# Substitutions in an antibody Fv against a Paenisporosarcina SnoaL-like protein

The target was a SnoaL-like domain-containing protein from Paenisporosarcina: MKNQLTLIVAAKWQQYWNERNIDGLLKLTDEHVEVVDDKESNFGLQSLVKRIIRTGMTLKTLNSYVKEEKLVLKHRGIWKSDDGLVIKEAMIYSYIIMKNGKVAYLKQFECPEDAEAESGISIPIETKSTLSSYNT

The starting Fv, with each chain numbered sequentially: VH: QVQLQQSGPELEKPGASVKISCKASGYTFTDYLMNWVKQSHGKSLEWIGLIYPKLDATSYNQKFRGKATLTVDKSSSTAYMDLLSLTSEDSAVYFCARADIDTFAMDYWGSGTPVTVSS VL: DIELTQSPAIMSASPGEKVTMTCSASSSLDYIHWYQQKSGTSPKRWIYDTSNLASGVPGRFSGSGSGNSYSLTISSVEAEDDATYYCQQTLLFPSTFGSGTKVEIK

Here is the predicted structure of the unmutated complex.
Amino acid sequence: MKNQLTLIVAAKWQQYWNERNIDGLLKLTDEHVEVVDDKESNFGLQSLVKRIIRTGMTLKTLNSYVKEEKLVLKHRGIWKSDDGLVIKEAMIYSYIIMKNGKVAYLKQFECPEDAEAESGISIPIETKSTLSSYNT
Amino acid sequence: QVQLQQSGPELEKPGASVKISCKASGYTFTDYLMNWVKQSHGKSLEWIGLIYPKLDATSYNQKFRGKATLTVDKSSSTAYMDLLSLTSEDSAVYFCARADIDTFAMDYWGSGTPVTVSS
Amino acid sequence: DIELTQSPAIMSASPGEKVTMTCSASSSLDYIHWYQQKSGTSPKRWIYDTSNLASGVPGRFSGSGSGNSYSLTISSVEAEDDATYYCQQTLLFPSTFGSGTKVEIK
């Protein structure tokens, strides 16, 4: 099923992001990828590399939501200083669109309602709290 | 001012390894990309790869994967390139070059490190 | 990989002549960079983002182009312009250079 392949690619893409593995990310990314920064679309692999380089953020994926070629990854974003001190944590929602098994679109949100509105994918709130209760 | 000081010439036998250094000064080392470029005997320049010191993020030309390894020491503002399993085809001048992260254009270059692999 | 084809490979010019060299890309690009290298020295950034002169580059140099075709022009060559000029693209990975245009004065 395409949903399973989409999730596998997204998990590898996320792993490479956290490892700062530019080459791994580029292999999983469409040559004409659209990377949205605020209201401005930027195109091409250099735009993705710029996003990776300019953010000090790593992402701990909590949940994944898939609808056909679209997905939203719910993450805990972690920003660290140059000496490794955690300076910020926030919930981040990565809206990703796949094309031919590769990432072709990336837009990140802090607001789940905005991610839901733009993706058309329903994003449940507090799912982790419920899951943690069953797994203790 | 910005300077990139590279280690001196290397003469090696086939199968050996070499580690080339590039010490940066005059700027914030972690704010710029460091590229490595090969130039063989009056031939065109070949991009080997880059490293972003702040994140240890690397990208390699596929031709040099398994041949070259890029690292940094942030405390000494020094970039390194290891060349493994040397052959005569590795004989060249190797440059480090700083790049601005907005354009990826190489604005300052090291003096070059000649590597000669005897046959 | 993006191939950059530079033409001509070698040219001769007398002082005062206008010189134009080209860099052709195998795929459409948004911009390219140019480097000057004199014999026995490191390359220097000469023109970046197609048309912006690097600091200290004489005004007789200019860059132009778009898409698949770019050029470097020297309006009136001088003896110090004797060098090899390389184009580079940095938009796609791996980054690639052209094979160079060697300019010989006199």

Every structure and effect described here was computed, and none rests on a binding measurement.

## Heavy Thr58→Ala and Phe104→Leu

The mutant with heavy Thr58→Ala and Phe104→Leu ranked lower than the starting sequence. Heavy Phe104 in CDR-H3 had rested against target Gln46, Val49 and Lys50, whereas heavy Thr58 in CDR-H2 had only grazed the surface. Losing the aromatic ring seemed the likelier cause, but the mutant could not be placed reliably on the target.

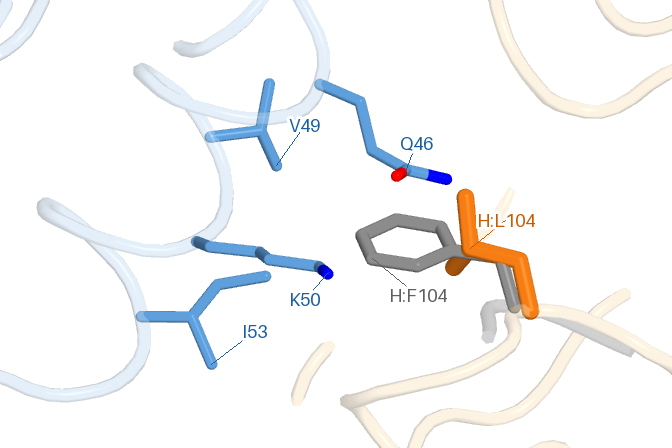
Heavy Phe104→Leu is overlaid on the parent pose near target Gln46, Val49, Lys50 and Ile53, with the old side chain gray, the new one orange and the target's residues blue. Each close-up shows one of several predicted models, with close polar atoms joined by dashes; the description keeps to bonds found in a majority of the models.

## Heavy Tyr52→Asp and Leu55→Trp, light Leu91→Gly

Together, heavy Tyr52→Asp, heavy Leu55→Trp and light Leu91→Gly were predicted to improve binding, and this mutant became the parent sequence. In CDR-H2, Asp52 preserved the contact with target Ile53 and added a salt bridge to target Arg54. Heavy Trp55 covered target Arg20 and Ile53 as leucine had, but also reached Gly56 and hydrogen-bonded to the Ile53 backbone.

Light position 91 in CDR-L3 stayed marginal, while heavy Asp102 gained a salt bridge to target Lys50. A broader ring and an extra negative charge plausibly suited this basic patch, though no substitution was tested alone.

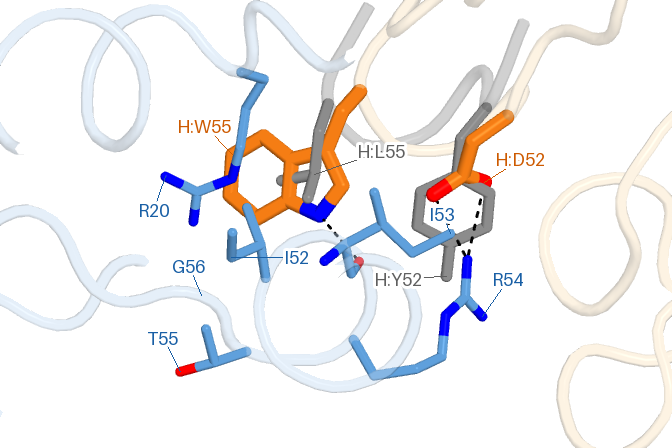
Heavy Leu55→Trp and Tyr52→Asp are shown with target Arg20, Ile53, Arg54 and Gly56.

## Light Leu92→Trp and Phe93→Leu

Light Leu92→Trp with Phe93→Leu ranked far lower than the new parent sequence. In CDR-L3, Leu92 had touched target Glu31, and Phe93 had covered a hydrophobic cluster of target Leu26, Leu45 and Val49. No dependable bound model emerged, so either poorer coverage of that cluster or crowding by tryptophan could have been responsible.

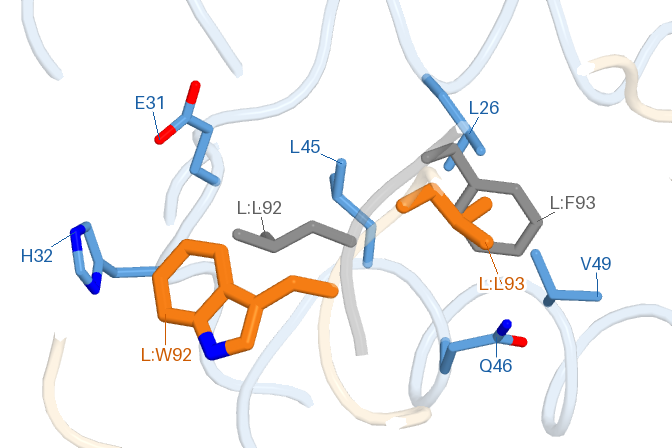
Light Phe93→Leu and Leu92→Trp appear beside target Leu26, Glu31, Leu45 and Val49.

## Heavy Thr30→Ser, light Gly91→Thr

Heavy Thr30→Ser and light Gly91→Thr left the ranking essentially unchanged and were not kept. Heavy position 30 in CDR-H1 lost a faint contact with target Arg54. Light Thr91 formed main-chain hydrogen bonds with target Leu45 and Gln46, which glycine had only brushed, yet the added bonds brought no net predicted gain.

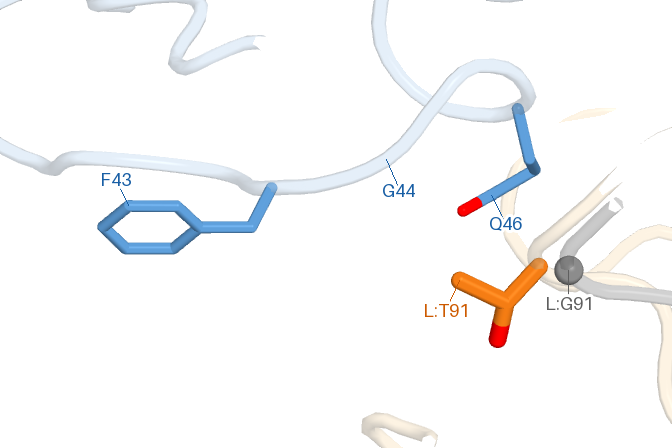
Light Gly91→Thr is drawn with target Phe43, Gly44 and Gln46.

## Heavy Trp55→Glu and Ile101→Glu

Heavy Trp55→Glu and Ile101→Glu were predicted to impair binding severely. The tryptophan had lain across target Arg20, Ile53 and Gly56, and the CDR-H3 isoleucine against target Lys50, Ile53 and Arg54. The mutant's placement was uncertain. Despite the nearby positive charges, glutamates probably could not replace the nonpolar surface around target Ile53.

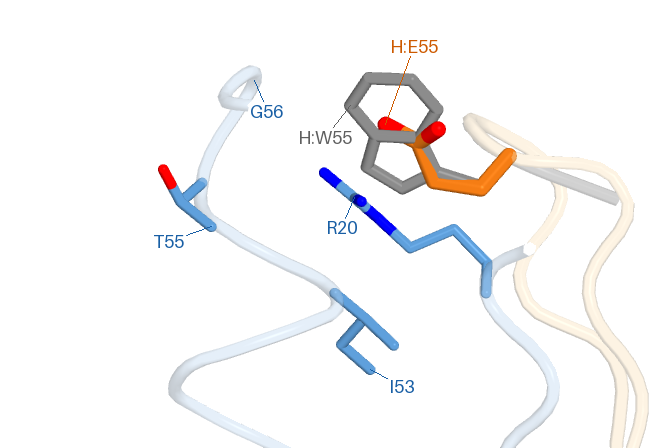
Heavy Trp55→Glu is superimposed on the parent pose beside target Arg20, Ile53, Thr55 and Gly56.

## Heavy Asp52→Ser and Ser59→Tyr

With heavy Asp52→Ser and Ser59→Tyr, the design ranked lower. Heavy Ser52 still touched target Ile53 but could not form the salt bridge to Arg54. Heavy Tyr59, also in CDR-H2, spread over target Ile22, Asp23 and Leu26 while giving up serine's hydrogen bond to Asp23. The backbone bond from heavy framework Tyr60 to that aspartate disappeared too, suggesting that added bulk did not repay the lost polar contacts.

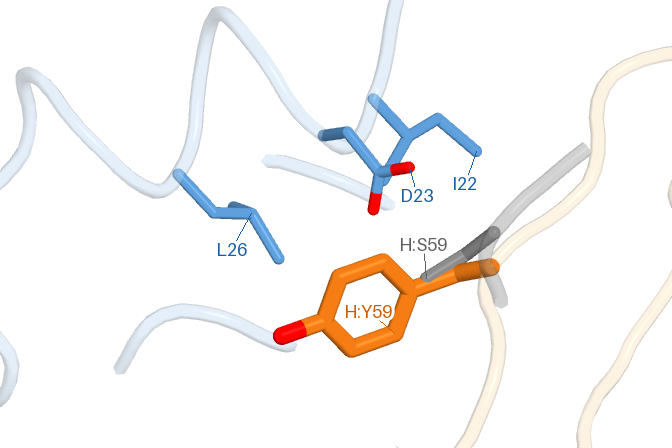
Heavy Ser59→Tyr is shown facing target Ile22, Asp23 and Leu26.

## Heavy Ala57→Leu, Ile101→Gln and Asp102→Tyr

The combination of heavy Ala57→Leu, Ile101→Gln and Asp102→Tyr ranked far lower. In the parent sequence, heavy Ala57 sat against target Ile22, heavy Ile101 against the patch around target Ile53, and heavy Asp102 paired with target Lys50. The mutant enlarged a small contact residue, made a hydrophobic one polar and removed a charge. Without a trustworthy complex, these effects could not be separated.

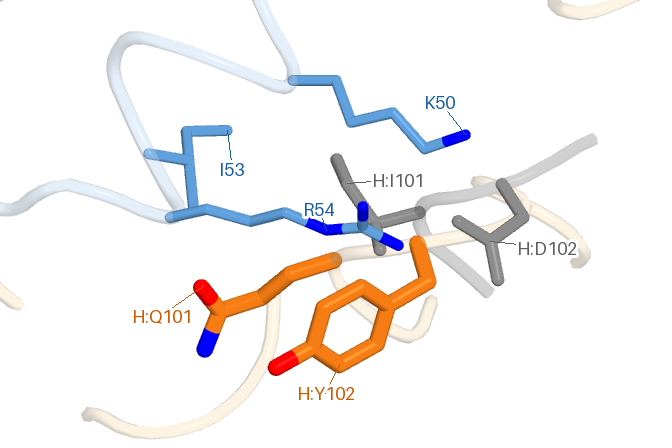
Heavy Asp102→Tyr and Ile101→Gln appear with target Lys50, Ile53 and Arg54.

## Light Tyr31→Ser and Ile32→Val

Light Tyr31→Ser with Ile32→Val ranked higher, and both CDR-L1 substitutions entered the parent sequence. Light Tyr31 had hydrogen-bonded to target Gln46, whereas serine made no persistent contact, and light position 32 made none before or after. The contacts did not explain the gain, although the tyrosine's bond was evidently dispensable.

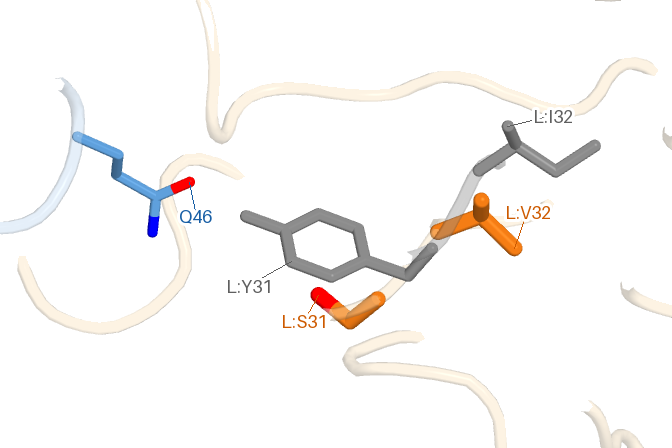
Light Tyr31→Ser and Ile32→Val are drawn with target Gln46.

## Heavy Ile101→Leu and Phe104→Leu

Heavy Ile101→Leu and Phe104→Leu were predicted to impair binding greatly. Heavy Leu101 retained target Ile53 but lost Arg54, and heavy Leu104 retained target Gln46 but lost Val49. Both positions stayed hydrophobic, so side-chain shape and reach appeared to matter in this part of CDR-H3.

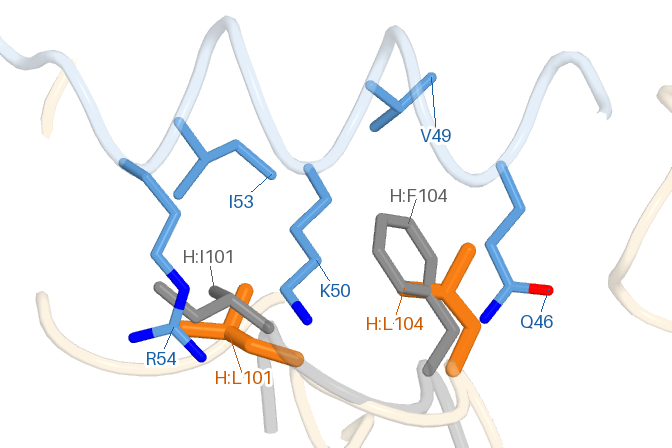
Heavy Ile101→Leu and Phe104→Leu are shown along target Gln46, Val49, Lys50, Ile53 and Arg54.

## Heavy Asp52→Tyr and Trp55→Leu

Restoring two starting residues through heavy Asp52→Tyr and Trp55→Leu gave a mutant that ranked far lower. Heavy position 52 touched target Ile53 either way, and its aspartate showed no salt bridge in this parent sequence. Heavy Trp55 had spanned target Arg20, Gly56 and Thr58, while leucine met target Arg20 and Ile53. Heavy Asp102 also lost its bridge to target Lys50. The result supported the value of the Asp and Trp pair without distinguishing between them.

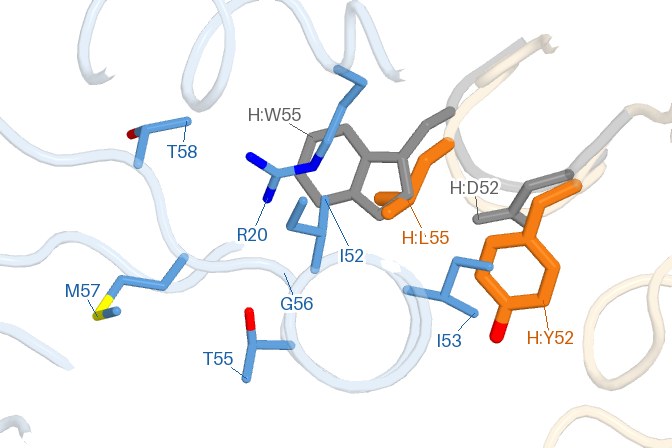
Heavy Trp55→Leu and Asp52→Tyr appear near target Arg20, Ile53, Gly56 and Thr58.

## Heavy Asp56→Ile, light Leu92→Asn

Heavy Asp56→Ile and light Leu92→Asn were predicted to improve binding and were carried forward. Neither residue at heavy position 56 in CDR-H2 engaged the target consistently, and light Asn92 only skimmed target Glu31 and Leu45, where leucine had sat more closely.

Elsewhere, heavy Lys54 gained a salt bridge to target Asp82, light Thr90 gained a backbone hydrogen bond to target Gln46, and heavy Asp102 traded its bridge with target Lys50 for a backbone bond. Any benefit was probably indirect. Removing a nearby negative charge may, for example, have freed heavy Lys54 to face the target.

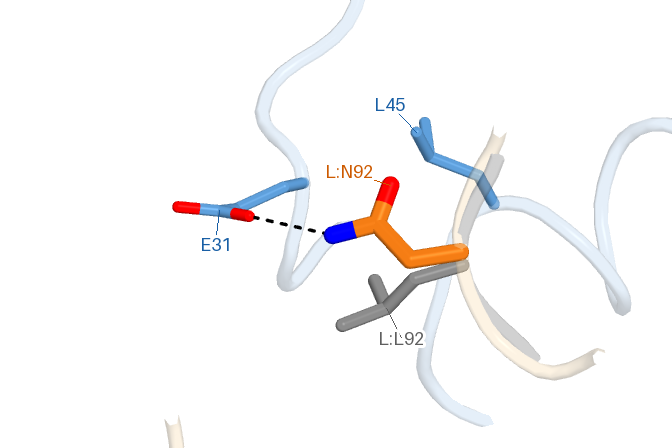
Light Leu92→Asn is shown beside target Glu31 and Leu45.

## Heavy Asp102→Glu, light Asn92→Tyr

Heavy Asp102→Glu with light Asn92→Tyr ranked lower than the updated parent sequence. Glutamate preserved both the backbone bond to target Lys50 and the salt bridge to target Arg54. Light Tyr92 leaned on target Glu31, but neighbouring light Gly91 lost its main-chain bond to target Gln46. A disturbed CDR-L3 or a poorer fit of the longer acid could have accounted for the drop.

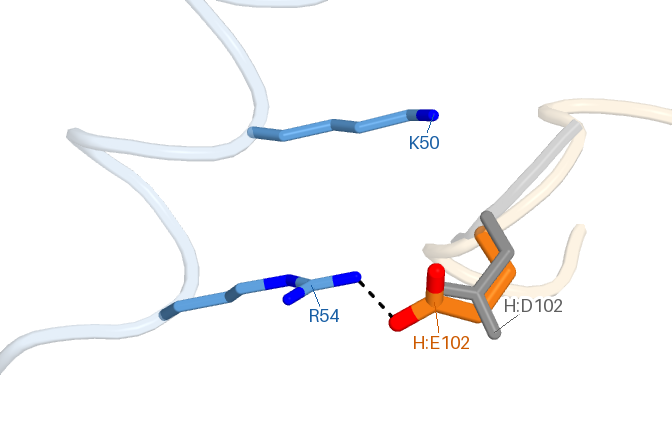
Heavy Asp102→Glu is drawn with target Lys50 and Arg54.

## Heavy Phe104→Val, light Thr90→Asp

Heavy Phe104→Val and light Thr90→Asp were predicted to impair binding sharply. Both original residues had converged on target Gln46, the phenylalanine through packing and the CDR-L3 threonine through hydrogen bonds. The mutant yielded no reliable binding geometry. Valine was probably too short to replace the ring, and a charge at light position 90 may have added to the cost.

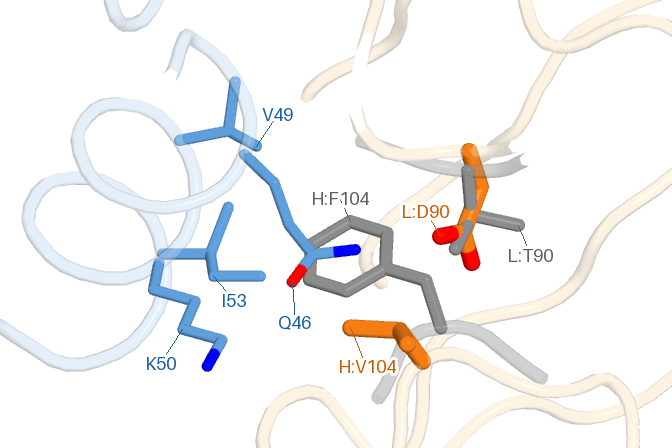
Heavy Phe104→Val and light Thr90→Asp are overlaid on the parent pose with target Gln46, Val49, Lys50 and Ile53.

## Heavy Thr58→Lys, light Gly91→Arg and Phe93→Leu

The mutant carrying heavy Thr58→Lys, light Gly91→Arg and light Phe93→Leu ranked lower. Heavy position 58 remained peripheral. Light Arg91 added contacts with target Phe43 and Gly44 and a main-chain bond to Leu45. Light Leu93, however, reached only target Leu26, losing Leu45 and Val49, and light Thr90 lost its backbone bond to target Gln46. These losses apparently outweighed the additions.

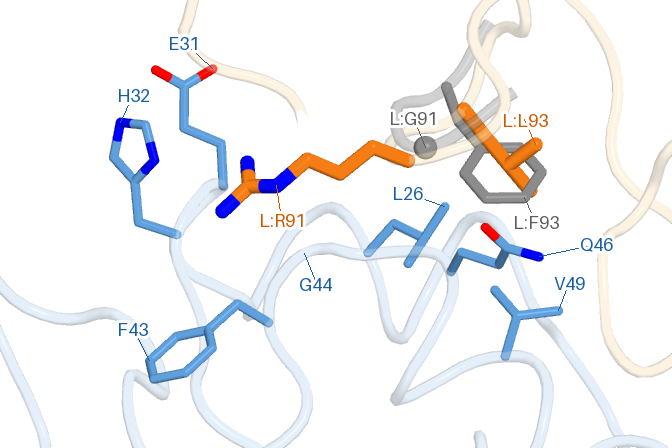
Light Gly91→Arg and Phe93→Leu appear with target Leu26, Phe43, Gly44, Gln46 and Val49.

## Heavy Phe104→Leu, light Asn92→Ser

Heavy Phe104→Leu paired with light Asn92→Ser ranked far lower. Leucine again failed to reach target Val49, and both heavy Thr103 and light Thr90 lost backbone bonds to target Gln46. Light position 92 made only glancing contact before and after, which left the missing ring as the more plausible explanation.

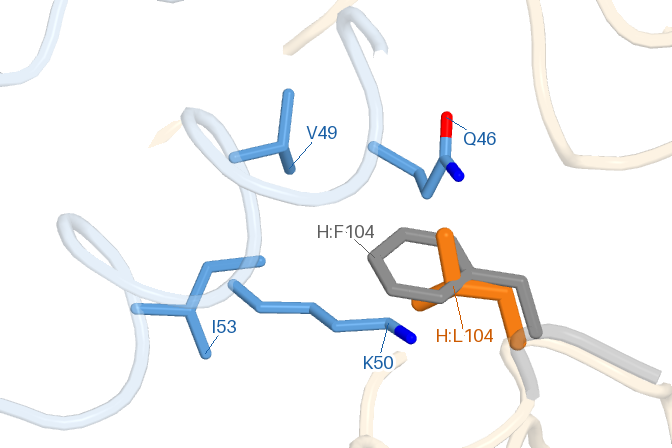
Heavy Phe104→Leu is shown against target Gln46, Val49, Lys50 and Ile53.

## Heavy Leu33→Phe and Trp55→Phe, light Asn92→Phe

Heavy Leu33→Phe, heavy Trp55→Phe and light Asn92→Phe were predicted to impair binding strongly. Heavy Phe33 in CDR-H1 added target Val49 to the existing Ile53 contact, and light Phe92 settled against target Glu31 and His32. Heavy Phe55 kept target Arg20 but lost the target's loop residues Thr55 and Gly56, while light Thr90 lost its backbone bond to target Gln46. The smaller ring at heavy 55, or the added bulk elsewhere, may have been responsible.

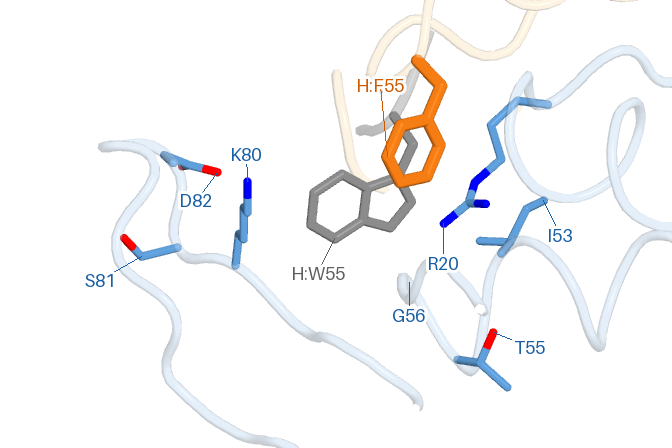
Heavy Trp55→Phe is drawn near target Arg20, Ile53, Thr55, Gly56 and Asp82.

## Heavy Asp102→Tyr, light Asn92→Tyr

With heavy Asp102→Tyr and light Asn92→Tyr, the design ranked far lower. Heavy Tyr102 maintained the backbone bond to target Lys50 but lost the salt bridge to Arg54, and light Tyr92 again met target Glu31. The earlier heavy Glu102 mutant differed from this one only at that position and fell less, which suggested that the negative charge mattered.

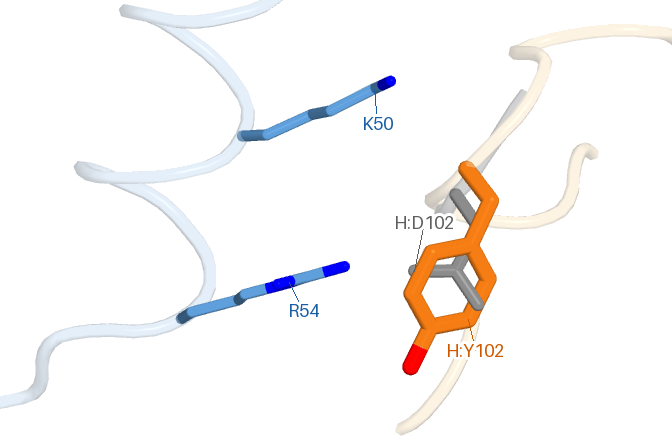
Heavy Asp102→Tyr appears beside target Lys50 and Arg54.

## The resulting design and what the target favored

The best design was the one produced by heavy Asp56→Ile and light Leu92→Asn. It also carried heavy Tyr52→Asp and Leu55→Trp and light Tyr31→Ser, Ile32→Val and Leu91→Gly. It ranked far higher than the start, with a confidently modelled interface.

Its sequence was: VH: QVQLQQSGPELEKPGASVKISCKASGYTFTDYLMNWVKQSHGKSLEWIGLIDPKWIATSYNQKFRGKATLTVDKSSSTAYMDLLSLTSEDSAVYFCARADIDTFAMDYWGSGTPVTVSS VL: DIELTQSPAIMSASPGEKVTMTCSASSSLDSVHWYQQKSGTSPKRWIYDTSNLASGVPGRFSGSGSGNSYSLTISSVEAEDDATYYCQQTGNFPSTFGSGTKVEIK

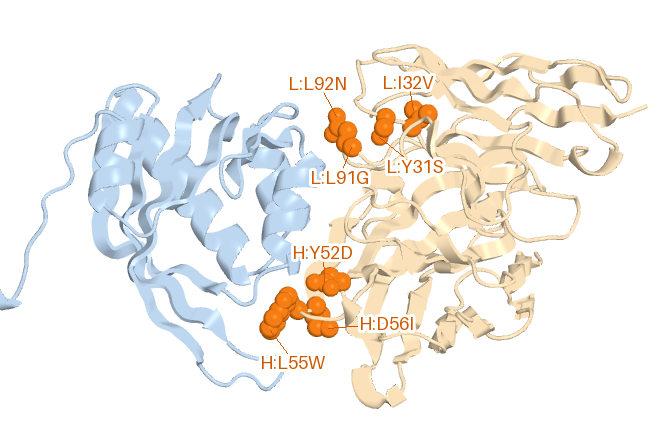
The whole final complex is shown with the target pale blue, the binder pale orange and the side chains that differ from the start as orange spheres.

The predictions favored well-fitting nonpolar side chains along the target helix spanning Leu45 to Arg54. These were phenylalanines at heavy 104 and light 93 around target Val49, isoleucine at heavy 101 against target Ile53, and tryptophan at heavy 55 reaching target Arg20 and the loop beyond the helix.

Around that core, they favored aspartates at heavy 52 and 102, the latter paired with target Arg54. Heavy Ser59, Tyr60 and Arg65 held target Asp23, heavy Lys54 paired with target Asp82, and heavy Thr103 with light Thr90 and Gly91 hydrogen-bonded to target Gln46.

The predictions argued against shrinking the three aromatic anchors, replacing heavy Ile101, removing the charge at heavy 102, or putting an aromatic ring at light 92. Because substitutions were always made in groups, these preferences were inferred from recurring patterns.